# Mutating a minibinder against a Melioribacter surface-adhesin protein E-like domain

The target was a Melioribacter protein containing a surface-adhesin protein E-like domain, and the sequence used may represent only one domain.

Target sequence: MLILVYIIQIILPLFQSDSENWVPVENYREGKLYVDASSLKKFDDDYYVWVLEEHDPPVKIESIDKKIYKTKTYFVINKPSKRYSIIQIIFYDINNNVLKSYSYNISEQVKYTSPILEGSKIESVMIQCIMLTDVRKPTNN

Starting binder, 66 residues: MPRPLTESEVEFGHAAILEEYQEGKISPEGVNKFFDLLASKVKPDSDGEVDFDAARRLVREFVESQ

The predicted pose of the binder on its target:
Amino acid sequence: MLILVYIIQIILPLFQSDSENWVPVENYREGKLYVDASSLKKFDDDYYVWVLEEHDPPVKIESIDKKIYKTKTYFVINKPSKRYSIIQIIFYDINNNVLKSYSYNISEQVKYTSPILEGSKIESVMIQCIMLTDVRKPTNN
Amino acid sequence: MPRPLTESEVEFGHAAILEEYQEGKISPEGVNKFFDLLASKVKPDSDGEVDFDAARRLVREFVESQ
């Protein structure tokens, strides 16, 4: 019977088309920090992006019994104001199980409250988002 | 008086203050004031151990003072 072989051949390409594409943040030398180029969206002047950080050593939070080995954070980043906020954060254990997830309804009043400090981790994330979304020429300001 | 927070602790403190805001426990002006306070006390992650509970405690203490 060839039905199973056809199902596998149809389904396999769908799995291979999974959209995550973790790109290292080039300006960041400490630890492992990545942006998901596949989920990155620019809408008006805002970047919406998933960021993955791998923790070594793993971190502990009193409300979570297990050590956190990875964090995925969904950011909104505004380049003109150099401000950002967090839309979602997910903590993972060593086996990639979700330990805790937080989601926020971001209103206009708090969407751009956090400053992007010069030399900061989030500034490096913003620069990587710009590099991935803008076709920049060497003379572009 | 808590020690200066690392960048990762500030990011978690950001998430924690948004949680308090979402629950109606602090105003938007309070959230902005919190971040103004934090901006003067940030240090690189490489200078110390990251302690997300310290960030959450700082947020709770700030909200309770409002």

The site centred on target strands bearing Ile86, Phe91 and Tyr104, flanked by loops carrying Val59 and Ile61, and Ile106 and Val110. All three binder helices touched the target. Every structure and outcome here was computed, and none was confirmed by experiment. Each round mutated the parent sequence, meaning the best binder design up to that point.

## Round 1

The tyrosine 21 to threonine variant was built from the starting sequence and was predicted to be a far weaker binder. Binder Tyr21, on helix 1, had hydrogen-bonded to target Ser107 and rested against Val110. The variant could not be placed reliably, but threonine was probably too short to replace the ring and its distant hydroxyl.

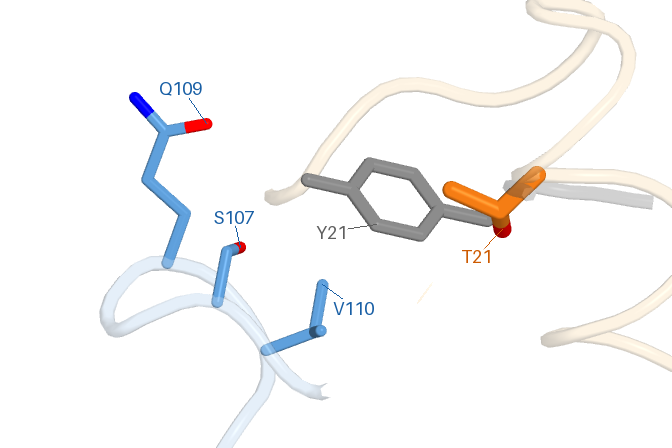
Tyrosine 21 (gray) to threonine (orange), overlaid on the earlier pose, with target Ser107, Gln109 and Val110 in blue. The close-ups each come from a single predicted structure, whose polar contacts are dashed; the text goes by what most predictions agree on, which may be fewer bonds.

## Round 2

With serine 8 to asparagine, asparagine 32 to leucine and lysine 33 to glutamate, predicted affinity was lower than the parent's. Binder Ser8 had hydrogen-bonded to target Lys121. On binder helix 2, Lys33 had no lasting contact and Asn32 only grazed target Gln109 and Thr113. The variant's placement was uncertain, leaving the cause unresolved.

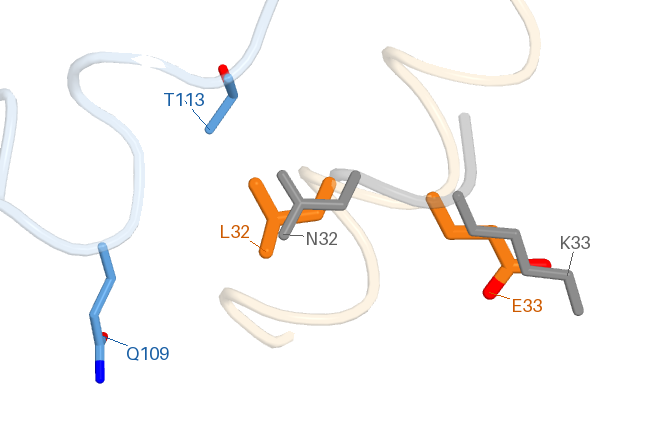
Asparagine 32 to leucine and lysine 33 to glutamate, with target Gln109 and Thr113.

## Round 3

Versus the parent sequence, a variant with serine 8 to tyrosine, histidine 14 to asparagine and aspartate 53 to phenylalanine was expected to be the weaker binder. Binder His14 had lain against target residues 84 to 86, hydrogen-bonding to Ser85 and Ser114. Binder Ser8 and Asp53 had bonded to target Lys121 and the Glu62 backbone, respectively. No dependable pose emerged, and disturbing any of these bonds could have mattered.

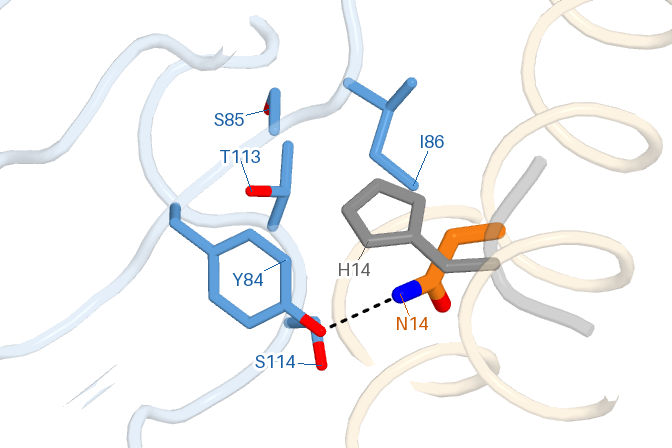
Histidine 14 to asparagine, with target Tyr84, Ser85, Ile86 and Ser114.

## Round 4

Glutamate 11 to isoleucine, glutamine 22 to asparagine and phenylalanine 35 to alanine were built into the parent. The variant was predicted to bind far more strongly and became the parent sequence.

Binder Glu11 had sat near the like charge of target Glu53, whereas Ile11 nestled against target Phe75, Ile86 and Ile122. Trading repulsion for hydrophobic burial was the likeliest explanation, although the mutation was never tested alone. Binder Gln22 had bonded to the backbone of target Ser103 and Asn105 and touched Tyr104; its shorter replacement bonded to and leaned on Asn105. Binder Ala35 kept contact with target Thr113 but lost Ser114.

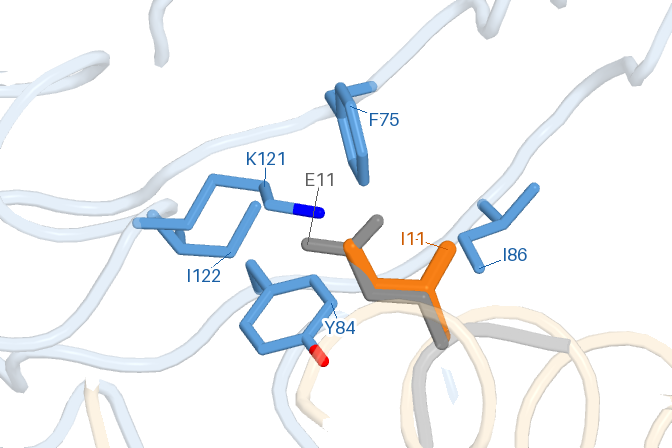
Glutamate 11 to isoleucine, with target Phe75, Ile86 and Ile122.

## Round 5

With proline 28 to alanine, phenylalanine 52 to leucine and arginine 56 to valine, modelled affinity was higher than the parent's, and all three were carried forward. Binder Leu52, on helix 3, still met target Val59, Ile61 and Phe91, though no longer Ile68. Binder Ala28 stayed against target Gln109, and binder Val56 only brushed the surface. Binder Phe12 gained target Tyr102, perhaps because smaller neighbours let it settle closer.

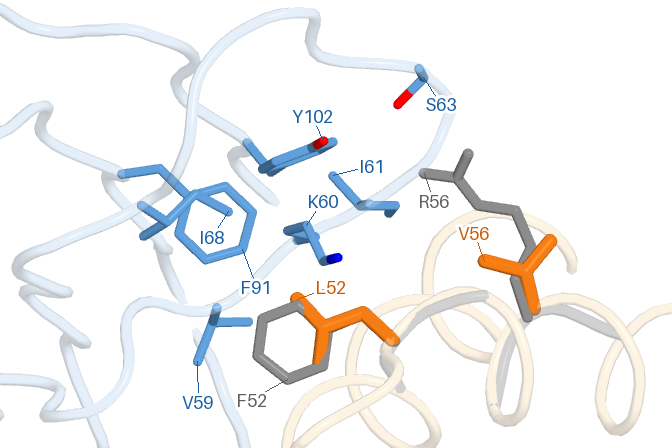
Phenylalanine 52 to leucine and arginine 56 to valine, with target Val59, Ile61, Phe91 and Tyr102.

## Round 6

Versus the parent, the combination of alanine 15 to valine, asparagine 22 to phenylalanine and leucine 52 to tryptophan was predicted to bind much more weakly. Binder Ala15 had fitted among target Ile86, Ile89 and Tyr104, but valine reached only Tyr104. Binder Phe22 lost the hydrogen bond to target Asn105, and binder Trp52 made no stable contact. The added bulk may have spoiled a close fit.

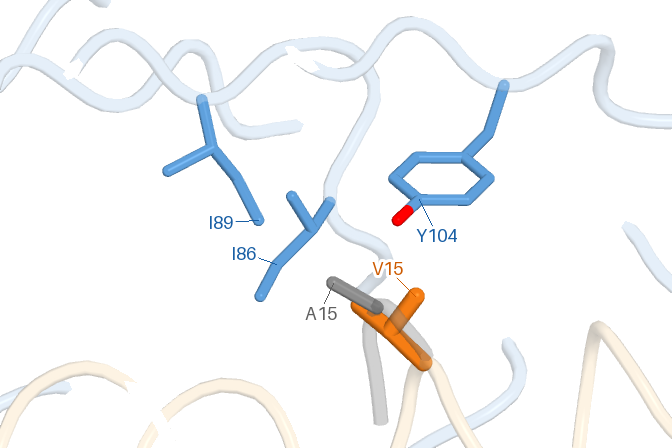
Alanine 15 to valine, with target Ile86, Ile89 and Tyr104.

## Round 7

A variant with serine 8 to alanine, alanine 28 to glutamate and leucine 52 to isoleucine was built from the parent and computed to be the far weaker binder. Binder Ala8 lacked the hydroxyl that had bonded to target Lys121, while binder Glu28 added contact with target Val110. Binder Ile52 held only target Ile61, losing Val59 and Phe91, which suggested that branching near the backbone suited this patch poorly.

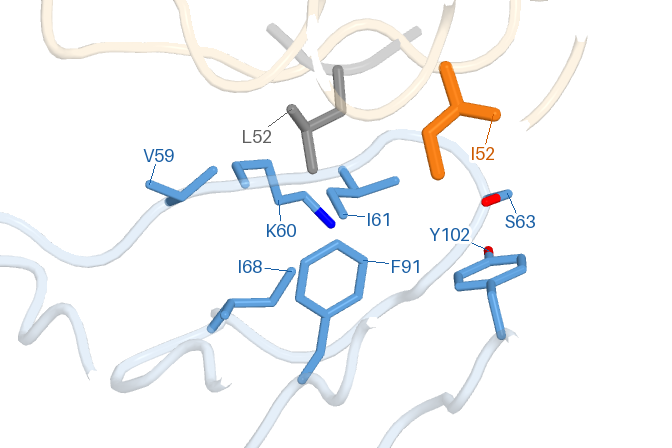
Leucine 52 to isoleucine, with target Val59, Ile61 and Phe91.

## Round 8

After alanine 15 to proline, alanine 35 to tyrosine and aspartate 53 to leucine, predicted affinity was far below the parent's. No reliable pose was found. Proline lacks the backbone hydrogen a helix needs and may have distorted binder helix 1 over target Ile86, Ile89 and Tyr104. Tyrosine might also have crowded target Thr113, and leucine's side chain could not hydrogen-bond to target Glu62.

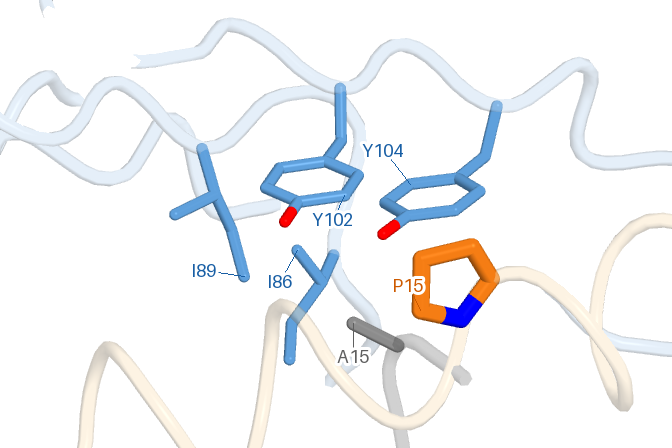
Alanine 15 to proline, overlaid on the earlier pose, with target Ile86, Ile89 and Tyr104.

## Round 9

Versus the parent, a variant with leucine 18 to proline, alanine 28 to glycine and aspartate 45 to threonine was expected to bind far more weakly. Binder Leu18 had contacted target Ile86, Tyr104, Ile106 and Val110. Binder Ala28 had touched target Gln109, and binder Asp45 had formed a salt bridge with target Arg29. The new arrangement was uncertain; lost contacts and helices destabilised by proline and glycine were both plausible causes.

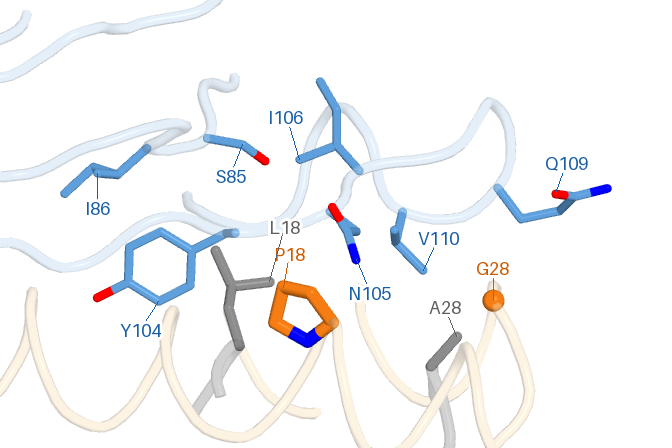
Leucine 18 to proline and alanine 28 to glycine, with target Ile86, Tyr104, Ile106, Gln109 and Val110.

## Round 10

Serine 8 to leucine, leucine 18 to glutamate and alanine 28 to serine were built into the parent, giving a much weaker predicted binder. The binder shifted on the target. Its Glu18 left the hydrophobic cluster for target Thr113 and the Ser107 backbone, plausibly because burying a charge is costly. Binder Leu8 and Glu7 lost target Lys121, and binder Ser28 only skimmed target Val110. New contacts near the binder's N-terminus did not compensate.

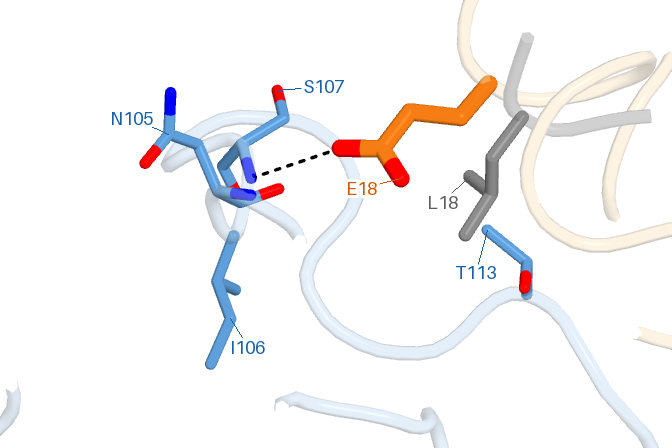
Leucine 18 to glutamate, with the old binder overlaid on the new pose beside target Ile106, Ser107 and Thr113.

## Round 11

With asparagine 22 to lysine, alanine 39 to methionine and glutamate 49 to aspartate, computed affinity was lower than the parent's. Binder Lys22 bonded to the backbone of target Ser103 instead of Asn105. Binder Met39 touched target Pro115 as well as Leu117, and binder position 49 stayed out of contact. Losing target Asn105 may have contributed, but the contacts gave no clear cause.

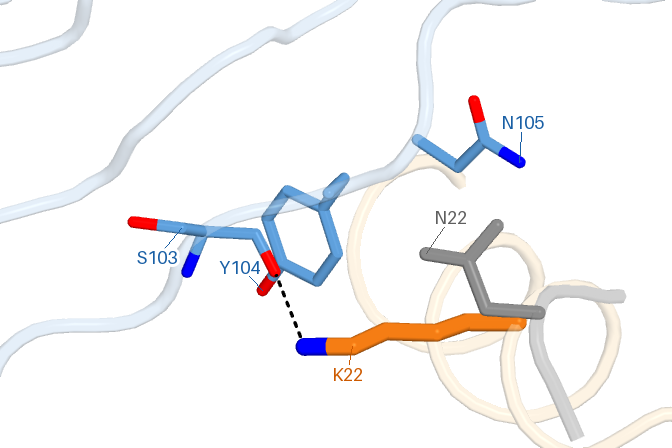
Asparagine 22 to lysine, with target Ser103, Tyr104 and Asn105.

## Round 12

Versus the parent, the variant with alanine 35 to glycine, glutamate 49 to leucine and leucine 52 to lysine was predicted to be a far weaker binder. Binder Gly35 and Leu49 scarcely reached the target. Binder Lys52 kept target Ile61 but lost Val59 and Phe91, consistent with a charge being ill suited to that nonpolar patch. Glycine may also have loosened helix 2.

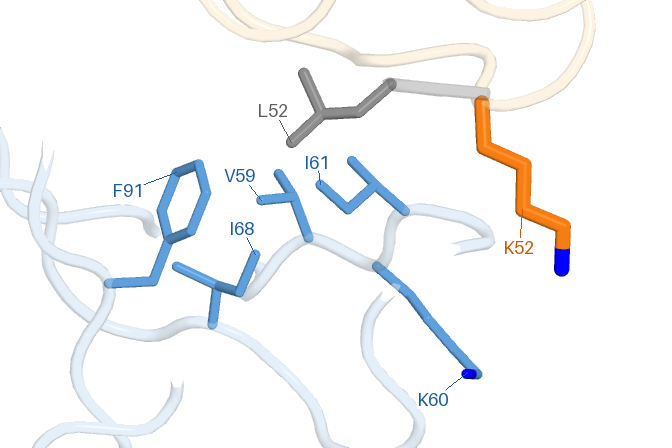
Leucine 52 to lysine, with target Val59, Ile61 and Phe91.

## Round 13

The arginine 60 to lysine variant was built from the parent. It was predicted to bind neither more strongly nor more weakly and was not kept. Both side chains were positively charged, and neither engaged the target from this part of helix 3.

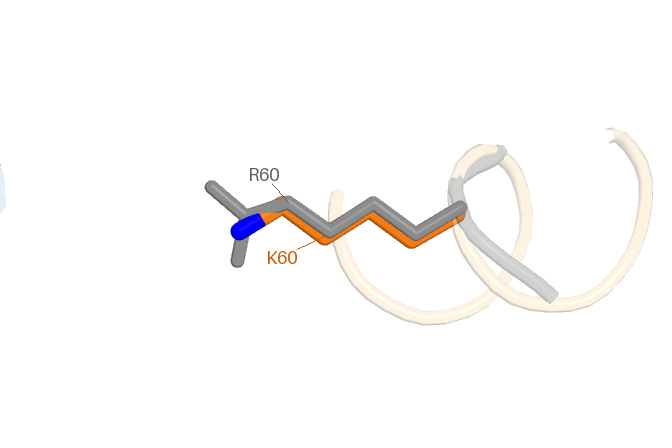
Arginine 60 to lysine, with no target residue near enough to draw.

## Round 14

With histidine 14 to methionine, leucine 18 to methionine and asparagine 32 to serine, modelled affinity seemed about the same, so the parent stayed. Binder Met18 lost target Ile86 but retained Tyr104, Ile106 and Val110, suggesting that another flexible hydrophobic residue could serve. Binder Met14 touched target Ser114 without the former hydrogen bond, and binder Ser32 drew back from target Thr113. Histidine's hydrogen bonding thus appeared dispensable in this combination.

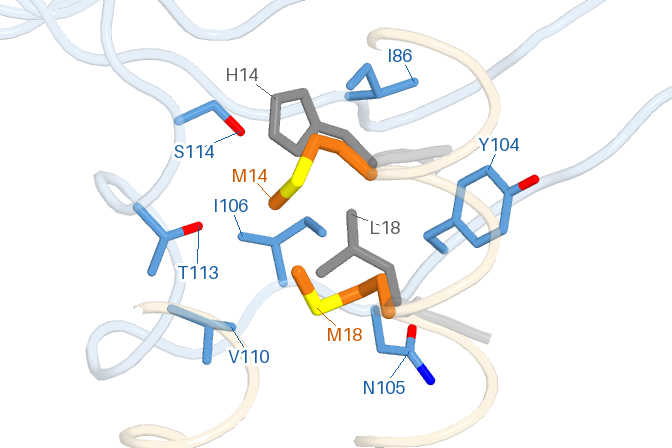
Leucine 18 to methionine and histidine 14 to methionine, with target Ile86, Tyr104, Ile106, Val110 and Ser114.

## Round 15

Versus the parent, the isoleucine 26 to valine variant was expected to be about an equally good binder and was not retained. This binder loop position made no persistent target contact with either side chain.

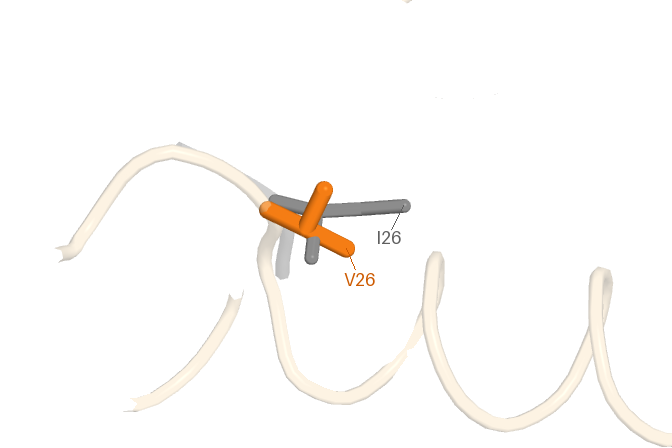
Isoleucine 26 to valine, with no target residue close enough to show.

## Round 16

Phenylalanine 12 to leucine, histidine 14 to glutamine and asparagine 22 to glutamine were built into the parent, and the variant was predicted to be the weaker binder. Binder Phe12 had spanned target Ile61, Phe91 and Tyr102, whereas leucine reached only Ile61. Binder Gln14 bonded to target Thr113 in place of Ser114, and binder Gln22 kept the bond to target Asn105. Lost aromatic packing was a plausible cause, though not isolated.

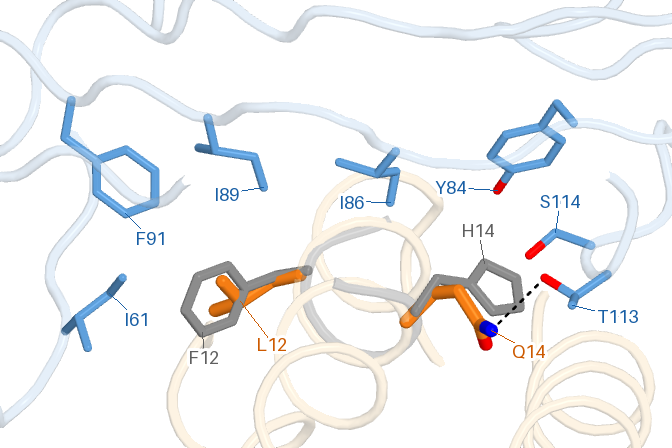
Histidine 14 to glutamine and phenylalanine 12 to leucine, with target Ile61, Ile86, Phe91, Thr113 and Ser114.

## Round 17

With valine 10 to alanine, predicted affinity was about level with that of the parent, which was retained. Binder Val10 had only grazed target Tyr84, so alanine gave up little. Gains elsewhere, including a salt bridge from binder Asp36 to target Arg83, brought no evident benefit.

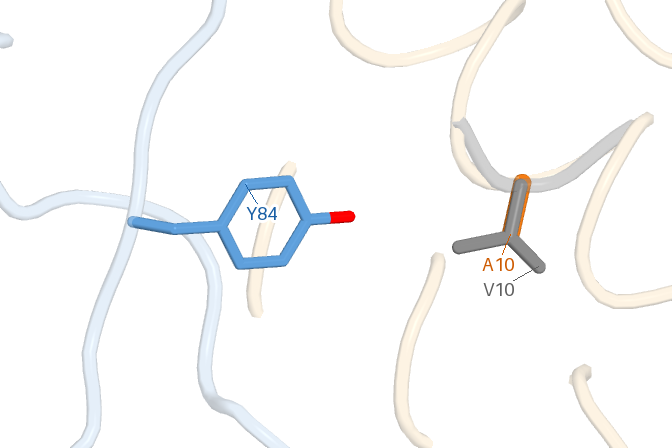
Valine 10 to alanine, with target Tyr84.

## Round 18

Versus the parent, the alanine 54 to leucine variant was predicted to be the stronger binder and was carried forward. Neither side chain made steady target contact. Elsewhere, binder His14 gained packing with target Ser85 and a hydrogen bond to Thr113, and binder Ala35 settled against target Ser114. Leucine may have firmed up the helical bundle, but direct contacts did not explain the gain.

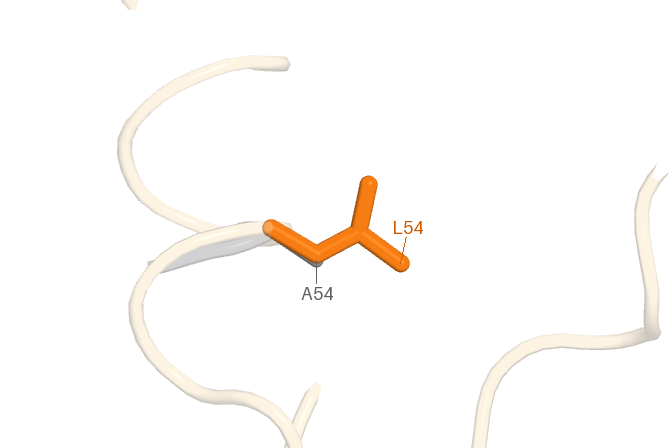
Alanine 54 to leucine, with no target residue near enough to draw.

## The final design

The round 18 variant was the best overall and was predicted to bind far more strongly than the starting design. It carried the mutations from rounds 4, 5 and 18: Ile11, Asn22, Ala28, Ala35, Leu52, Leu54 and Val56.

Final sequence: MPRPLTESEVIFGHAAILEEYNEGKISAEGVNKFADLLASKVKPDSDGEVDLDLAVRLVREFVESQ

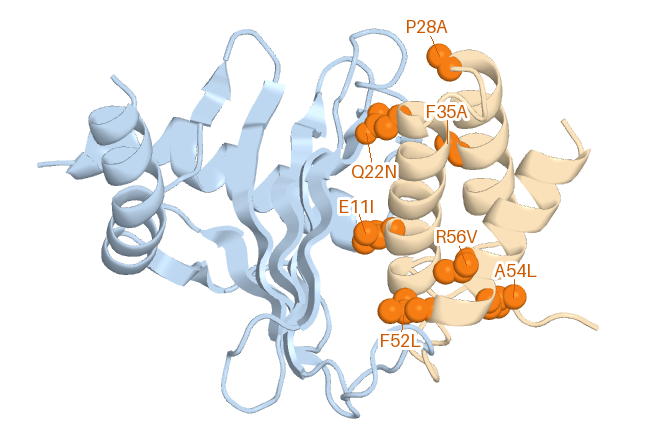
The final complex, with the target pale blue, the binder pale orange and side chains that differ from the start as orange spheres.

## What this target wants from a binder

The predictions favored a closely fitting hydrophobic face on binder helix 1. It had isoleucine at 11 against target Phe75, Ile86 and Ile122, phenylalanine at 12 against target Phe91 and Tyr102, a small alanine at 15, and leucine or methionine at 18 against target Tyr104, Ile106 and Val110. On helix 3, they favored leucine at 52 against target Val59, Ile61 and Phe91, and leucine at 54 away from the interface.

Around that core, they favored binder Tyr21 reaching target Ser107, binder Ser8 bonding to target Lys121, and binder Asn22 bonding to the backbone of target Asn105, with alanines at binder positions 28 and 35. Binder position 14 held histidine but tolerated methionine in one combination, and positions 10, 26 and 60 accepted conservative changes.

The predictions argued against shortening binder Tyr21 to threonine, charges at 11, 18 or 52, proline within helix 1, extra bulk at 15, and tryptophan or isoleucine at 52. Among the gains and losses, only those at positions 21 and 54 came from single mutations; the other preferences were inferred from mutations made together.